The target is the N-terminal domain-containing protein of the co-chaperone DjlA family from Synechococcus. Its site spans helices and a loop, mixing charged and hydrophobic side chains. The binder is a 112-residue nanobody, numbered sequentially along its chain, as is the target.

Target: METGTAFAAIALAAVASDGVCTREEARALRRELEFRYPYTHMDESAMGTLFDQLLRRIREDGHGDLLTEAAGALDHQQQLTAFAVACNLVRSDYRTTPEEEAFLEDLARAMDLDAADRKTIPHVLTILYRDALQPHPASTGTAG

Starting nanobody: EVQLVESGGGLVQAGGSLRLSCVASGIDIDKKYMAWYRQPPGNERDWVATIDDDDTNYADSVKGRFTVSRDNAKNTLYLQMNSLEPEDTATYYCWDFAEDIWGQGTLVTVSS

Modelled complex:
């Protein structure tokens, strides 16, 4: 598997992890790829063909074998980038579903990521996408 | 070039039925991940239904009333809409995930 196919496979599997891939998720996937080498050198037809092939593979085999093969095609720096992109793509509604958590665990395992990277990468993304300011509570809330 | 062209919209009485067509050219729709969306007047575009190979999913508001299907011989995706309600009034769009394209849409108006 070529590295460009491998990286796209991981990103696509992230947006497909809950079984329904919305147009909003398809747009998010493209934003993650469109400014990165090698996708800056690919036209729309080539990207479409790549996504069709990867979707068929996920449908037929599930994401597990695809993630293992894709992780094996990437070096460690590329794996970290792919993991960060996958983490960002599953955060579309500020919540991570059980399916999305399972996907990220499977991906981290396929890449043999150490505990520091597994914790640090999602944590930094959480920090990056907080609201700029926290709204003032209407009253002093009581945490139970 | 890849194109999707929706048709089959029109004016229909509440309780009626319509079948929308989405004819594809420049791609083969066999086994593709495709969807129907709709945009009610003055509102944002809403997801309606998805088909991935033979696996279908529907928005709660249309479950049991709408059916998505494809005819590979005609390279056409269908949306069968039954028991139509005034709330179903919208422009309906066919969408292809891999190409991230849709057509111009077809207007469905459901009168009470």
């Amino acid at each position: 598997m070529e590295t460009g196919t491998a990286f796209a496979a991981i990103a696509l599997a992230a947006v497909a992890s809950d079984g329904v891939c919305t147009r909003e998720e398809a747009r998010a996937l493209r934003r993650e790829l469109e400014f990165r080498y090698p996708y800056t050198h690919m036209d729309e037809s080539a990207m479409g063909t790549l996504f069709d092939q990867l979707l068929r593979r996920i449908r037929e085999d599930g994401h597990g074998d695809l993630l293992t093969e894709a992780a094996g095609a990437l070096d460690h720096q590329q794996q970290l980038t792919a993991f960060a992109v996958a983490c960002n793509l599953v955060r579309s509604d500020y919540r991570t579903t059980p399916e999305e958590e399972a996907f990220l665990e499977d991906l981290a395992r396929a890449m043999d990521l150490d505990a520091a990277d597994r914790k640090t990468i999602p944590h930094v993304l959480t920090i990056l996408y907080r609201d700029a300011l926290q709204p003032h509570p209407a009253s002093t809330g009581t945490a139970g | 070039e890849v194109q999707l062209v929706e048709s089959g919209g029109g004016l229909v009485q509440a309780g009626g039925s319509l079948r929308l067509s989405c004819v594809a050219s420049g791609i083969d729709i066999d086994k593709k991940y495709m969807a129907w969306y709709r945009q009610p007047p003055g509102n944002e575009r809403d997801w309606v239904a998805t088909i991935d190979d033979d696996d279908t999913n529907y928005a709660d508001s249309v479950k049991g009333r709408f059916t998505v299907s494809r005819d590979n011989a005609k390279n056409t995706l269908y949306l069968q809409m039954n028991s139509l309600e005034p709330e179903d009034t919208a422009t309906y769009y066919c969408w292809d995930f891999a190409e991230d394209i849709w057509g111009q849409g077809t207007l469905v108006t459901v009168s009470s």

All structures and binding outcomes here come from computation, not experiment. Mutations are always in the binder, and each variant is compared with the reference, the best design so far.

## Asp53Pro and Phe97Tyr

Where is this variant predicted to stand against the reference? Behind it, with no reliable pose. In the reference, Asp53 in CDR2 rests against target Arg59, and Phe97 in CDR3 meets target Leu12, Cys21, Ala26 and Leu55. A hydroxyl may suit that hydrophobic patch poorly, or proline may distort CDR2.

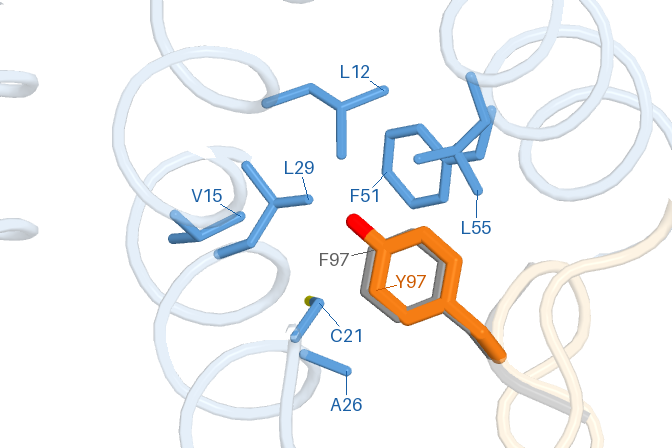
Phe97Tyr overlaid on the earlier pose near target Cys21 and Leu55, with the old side chain gray, the new orange and target residues blue. These views use one predicted model apiece and draw its polar contacts as dashes; some don't hold up in repeat predictions, and the text doesn't count them.

## Lys32Arg and Phe97Leu

Is this pair predicted to strengthen or weaken binding? Strengthen it, so it becomes the reference. In CDR1, Lys32's salt bridge to target Asp52 gives way to glancing contact by Arg32. Leu97 keeps target Cys21 and Leu55, trading Leu12 and Ala26 for Phe51 and Asp52. A smaller hydrophobe may fit better, though neither mutation is isolated.

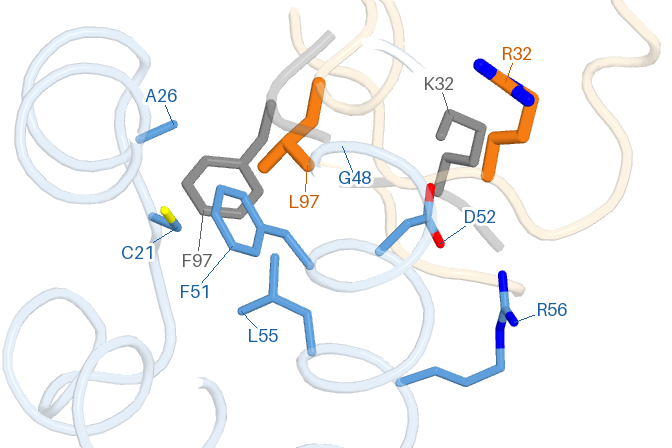
Phe97Leu and Lys32Arg with target Cys21, Phe51, Asp52 and Leu55.

## Ala98Ser and Glu99Asn

What is the computed verdict on this pair? Strongly unfavorable, without a dependable pose. In the reference's CDR3, Ala98 touches target Gly48 and hydrogen-bonds through its backbone to target Arg30, while Glu99 bonds to target Ser45. Either change could disturb this arrangement.

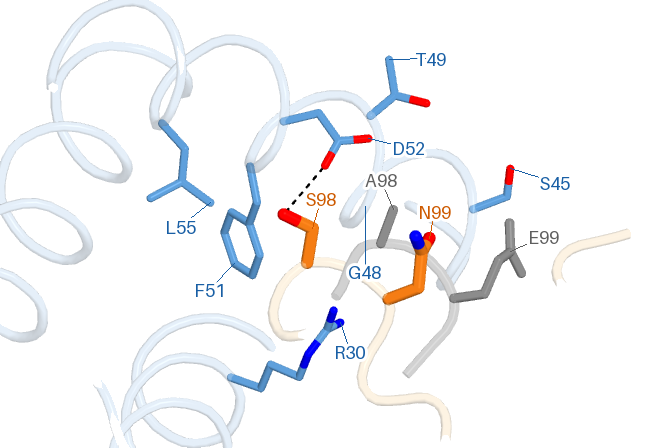
Ala98Ser and Glu99Asn with target Arg30, Ser45 and Gly48.

## Ala98Ser

Is predicted binding impaired by Ala98Ser alone? Yes. Serine hydrogen-bonds to target Asp52 and the Gly48 backbone, but the bond to target Arg30 disappears, and binder Leu97 leaves target Cys21 and Leu55. Here the new polar contacts seem not to repay those losses.

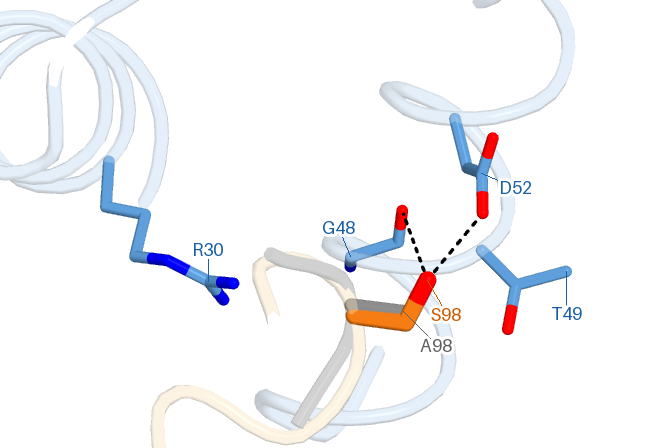
Ala98Ser with target Arg30, Gly48 and Asp52.

## Asp53Gly

Where does Asp53Gly stand in predicted binding? Ahead of the reference, which it replaces. Asp53 lies near target Glu60, another negative charge, whereas glycine only grazes target Arg59. Relief of that repulsion probably explains the gain.

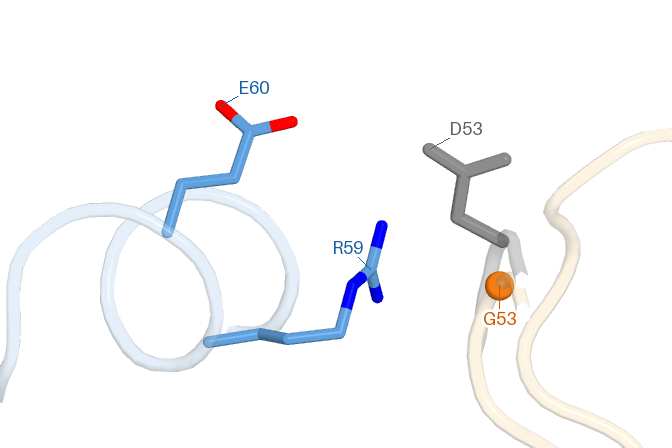
Asp53Gly with target Arg59 and Glu60.

## Tyr33His and Asn57Leu

Should this pair strengthen or weaken modelled binding? Weaken it greatly, leaving the pose uncertain. Tyr33 in CDR1 lies against target Cys21 and Leu55 and hydrogen-bonds to the Cys21 backbone; Asn57 in CDR2 touches target Val20. Histidine may be too short to do tyrosine's job, though Leu57 could also contribute.

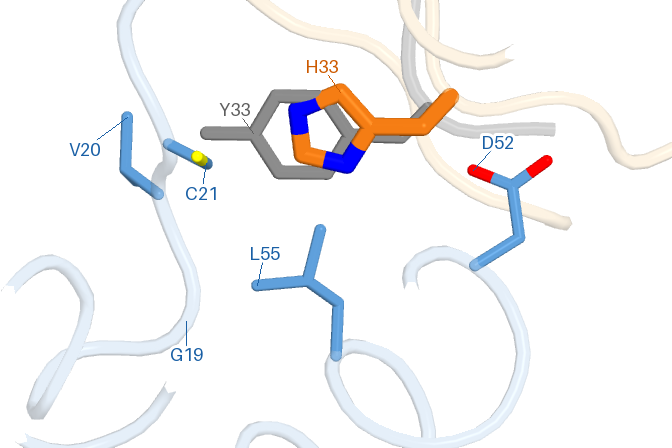
Tyr33His with target Val20, Cys21 and Leu55.

## Asp52Thr and Asp100Val

What is the predicted verdict here? Much weaker binding, with no trustworthy pose. The binder's own Asp52, in CDR2, forms a salt bridge with target Arg59, and Asp100 in CDR3 pairs with target Arg23 and Arg27. Neutral replacements cannot balance these arginines, a likely cost that cannot be divided between the mutations.

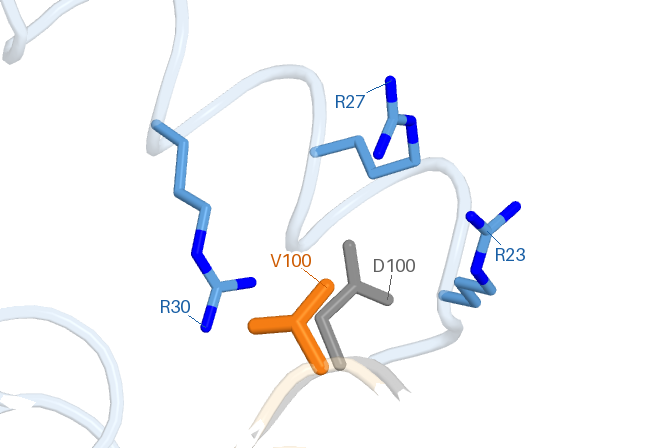
Asp100Val overlaid on the earlier pose near target Arg23, Arg27 and Arg30.

## Gly53Pro and Ala98Val

Does this pair impair computed binding? Yes, severely, and no convincing pose emerges. Gly53 only brushes target Arg59, but proline would restrict its backbone. Ala98 sits against target Gly48, where branched valine may crowd the helix.

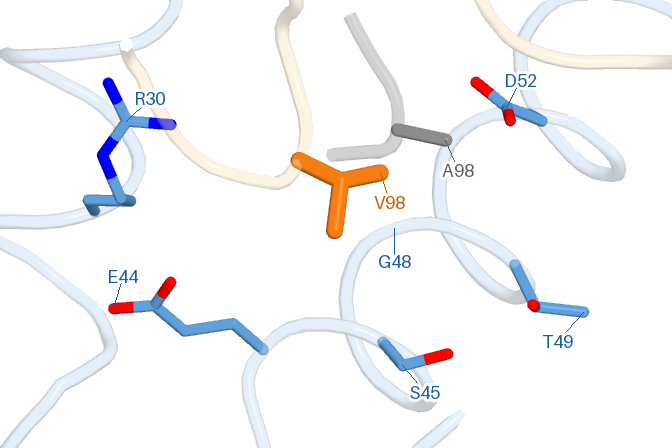
Ala98Val with target Arg30, Gly48 and Asp52.

## Tyr33Arg and Asp55Arg

Where do the predictions place this variant? Far behind the reference, without a settled pose. Arginine replaces Tyr33's ring beside target Cys21 and Leu55, and also Asp55, a CDR2 residue touching target Arg59. Charge on a hydrophobic patch and repulsion from Arg59 are both plausible causes.

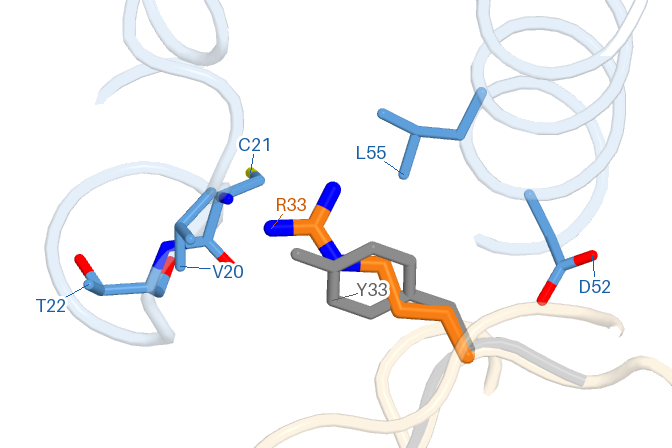
Tyr33Arg overlaid on the earlier pose near target Cys21 and Leu55.

## Trp95Tyr and Ala98Ser

Is binding expected to strengthen or weaken? To weaken sharply, with the pose unresolved. Trp95 in CDR3 covers target Thr22, Arg23 and Ala26, a surface tyrosine may only partly fill. Ala98Ser, beside target Gly48, has already fared worse alone, so tyrosine cannot take all the blame.

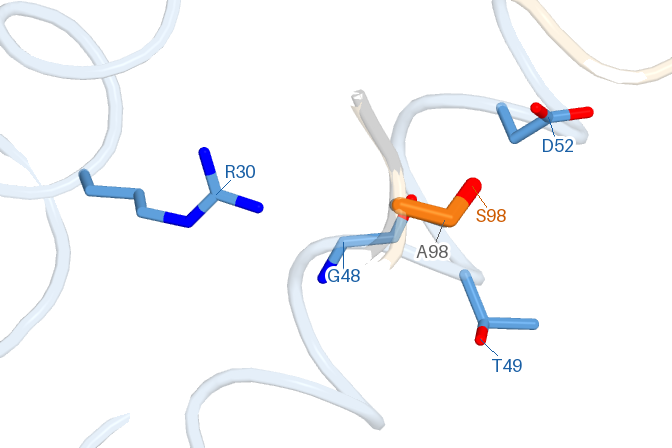
Ala98Ser overlaid on the earlier pose near target Arg30, Gly48 and Asp52.

## Ala98Ser and Glu99Arg

What is the modelled verdict on this combination? Favorable: stronger binding, and a new reference. Ser98 retains the backbone bond to target Arg30 and adds hydrogen bonds to target Asp52. Position 99 gives up target Ser45 as arginine reaches target Gly48 and forms a salt bridge with Asp52, as does binder Arg32. Since serine alone lost on an earlier reference, the charge reversal beside this acidic residue probably matters.

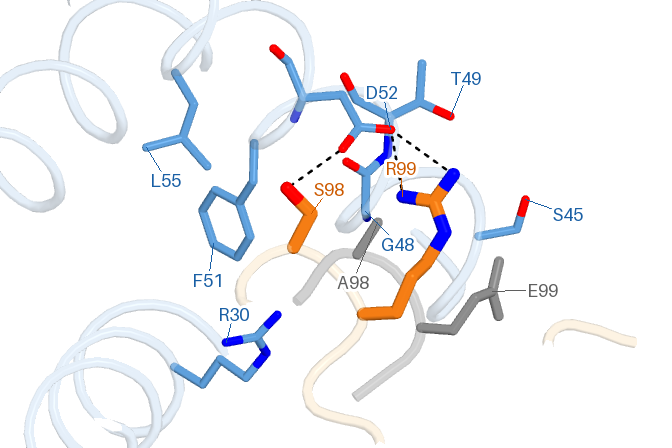
Ala98Ser and Glu99Arg with target Arg30, Gly48 and Asp52.

## Arg32Lys and Met34Ile

Is predicted binding impaired by this pair? Not at all; it is enhanced, and both mutations carry forward. The restored Lys32 rests against target Asp52 without arginine's salt bridge, and neither residue at CDR1 position 34 steadily touches the target. The contacts do not explain the gain.

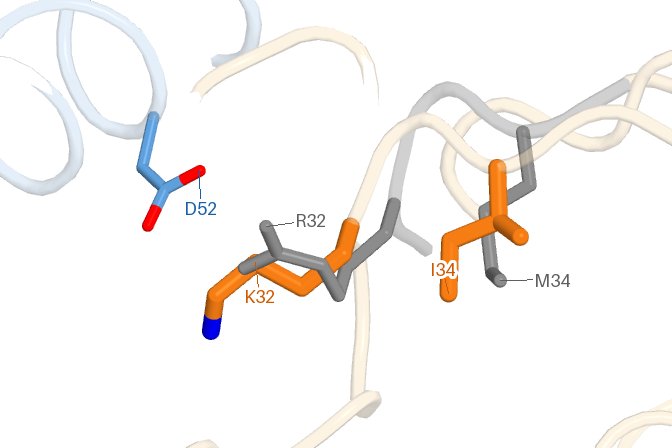
Arg32Lys and Met34Ile with target Asp52.

## Arg99Tyr

Where does Arg99Tyr stand in computed binding? Behind the reference. Tyrosine still touches target Gly48 but loses the salt bridge to target Asp52. Binder Lys32 forms one instead, apparently without compensating, which suggests that positive charge is valuable at position 99 itself.

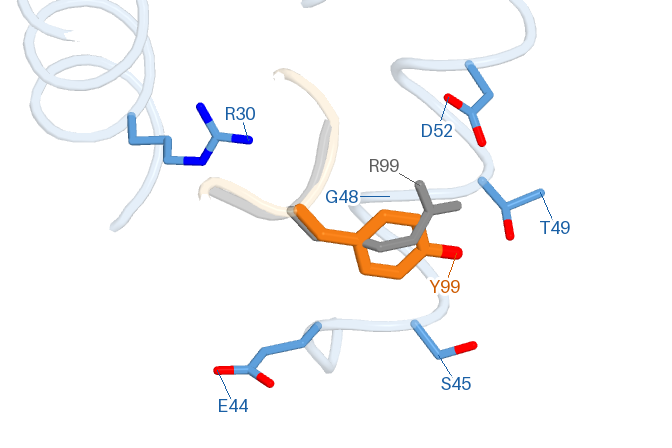
Arg99Tyr with target Gly48 and Asp52.

## Tyr33Ser and Gly53Asn

Are these mutations predicted to strengthen or weaken binding? Weaken it markedly, with no credible pose. Serine keeps a hydroxyl but probably cannot reach the target's Cys21 backbone or cover Leu55 as Tyr33 does. Asn53 adds bulk near target Arg59, with unknown effect of its own.

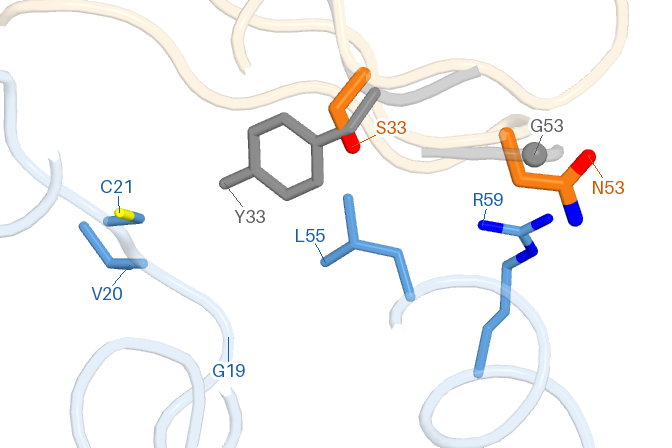
Tyr33Ser and Gly53Asn with target Cys21, Leu55 and Arg59.

## Tyr33Gly and Ser98Asp

What verdict does the prediction give? Very unfavorable, and the pose is in doubt. Glycine removes the side chain that meets target Cys21 and Leu55. Aspartate puts a negative charge where Ser98 hydrogen-bonds to target Asp52, inviting repulsion. Either could suffice.

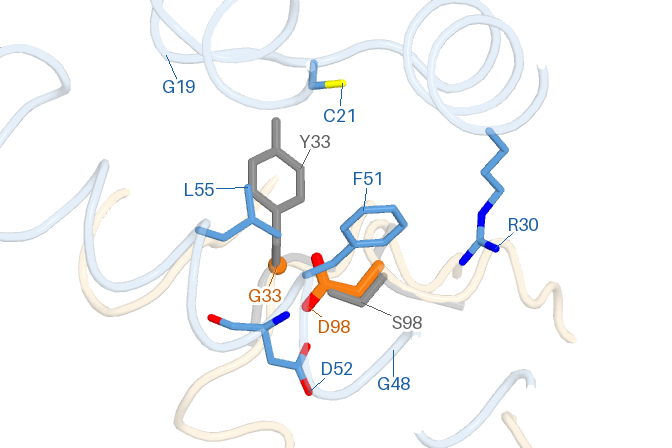
Ser98Asp and Tyr33Gly overlaid on the earlier pose near target Cys21, Asp52 and Leu55.

## Ser98Gln

Does Ser98Gln impair modelled binding? Yes, heavily, leaving no reliable pose. Ser98 fits against target Gly48 while bonding to target Arg30 and Asp52. Glutamine can also hydrogen-bond, so its greater size is the likelier problem.

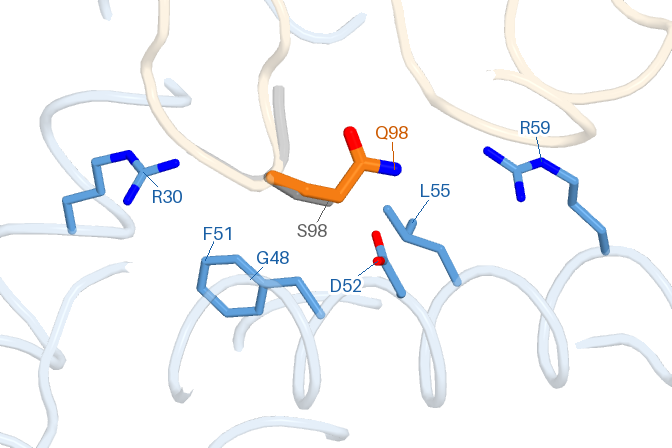
Ser98Gln with target Arg30, Gly48 and Asp52.

## What the predictions favor

The best design carries Met34Ile, Asp53Gly, Phe97Leu, Ala98Ser and Glu99Arg. Its predicted binding is far better than the start's, and its interface is confidently modelled.

Final nanobody: EVQLVESGGGLVQAGGSLRLSCVASGIDIDKKYIAWYRQPPGNERDWVATIDGDDTNYADSVKGRFTVSRDNAKNTLYLQMNSLEPEDTATYYCWDLSRDIWGQGTLVTVSS

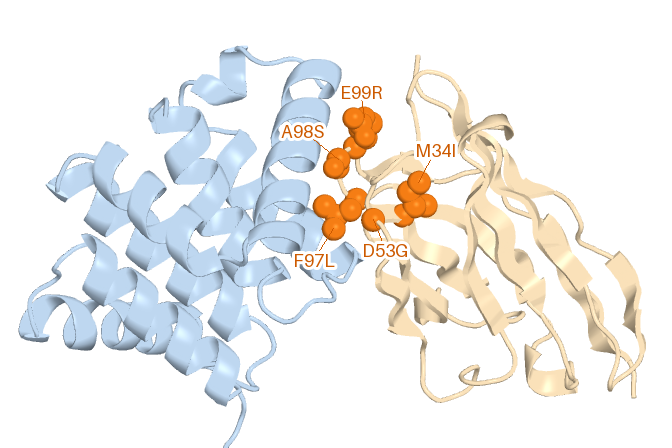
The final complex, with the target pale blue, the binder pale orange and side chains that differ from the start as orange spheres.

The predictions favor hydrophobic cover around the target's loop: binder Tyr33 at target Cys21 and Leu55, Leu97 at Cys21, and Trp95 across Thr22, Arg23 and Ala26. Framework residues help, with binder Tyr37 and Trp102 at target Arg23, and Trp47 at target Val20.

Around this core they favor complementary charges: binder Asp52 facing target Arg59, Asp100 facing target Arg23, and Arg99 facing target Asp52. Binder position 98 appears to need a small residue, with serine succeeding only alongside Arg99, and glycine suits position 53.

They argue against bulk at binder position 98, an acid at 53 and a neutral residue at 99. Replacing Tyr33, Trp95 or the arginine-facing aspartates also looks risky, though those changes come only in pairs.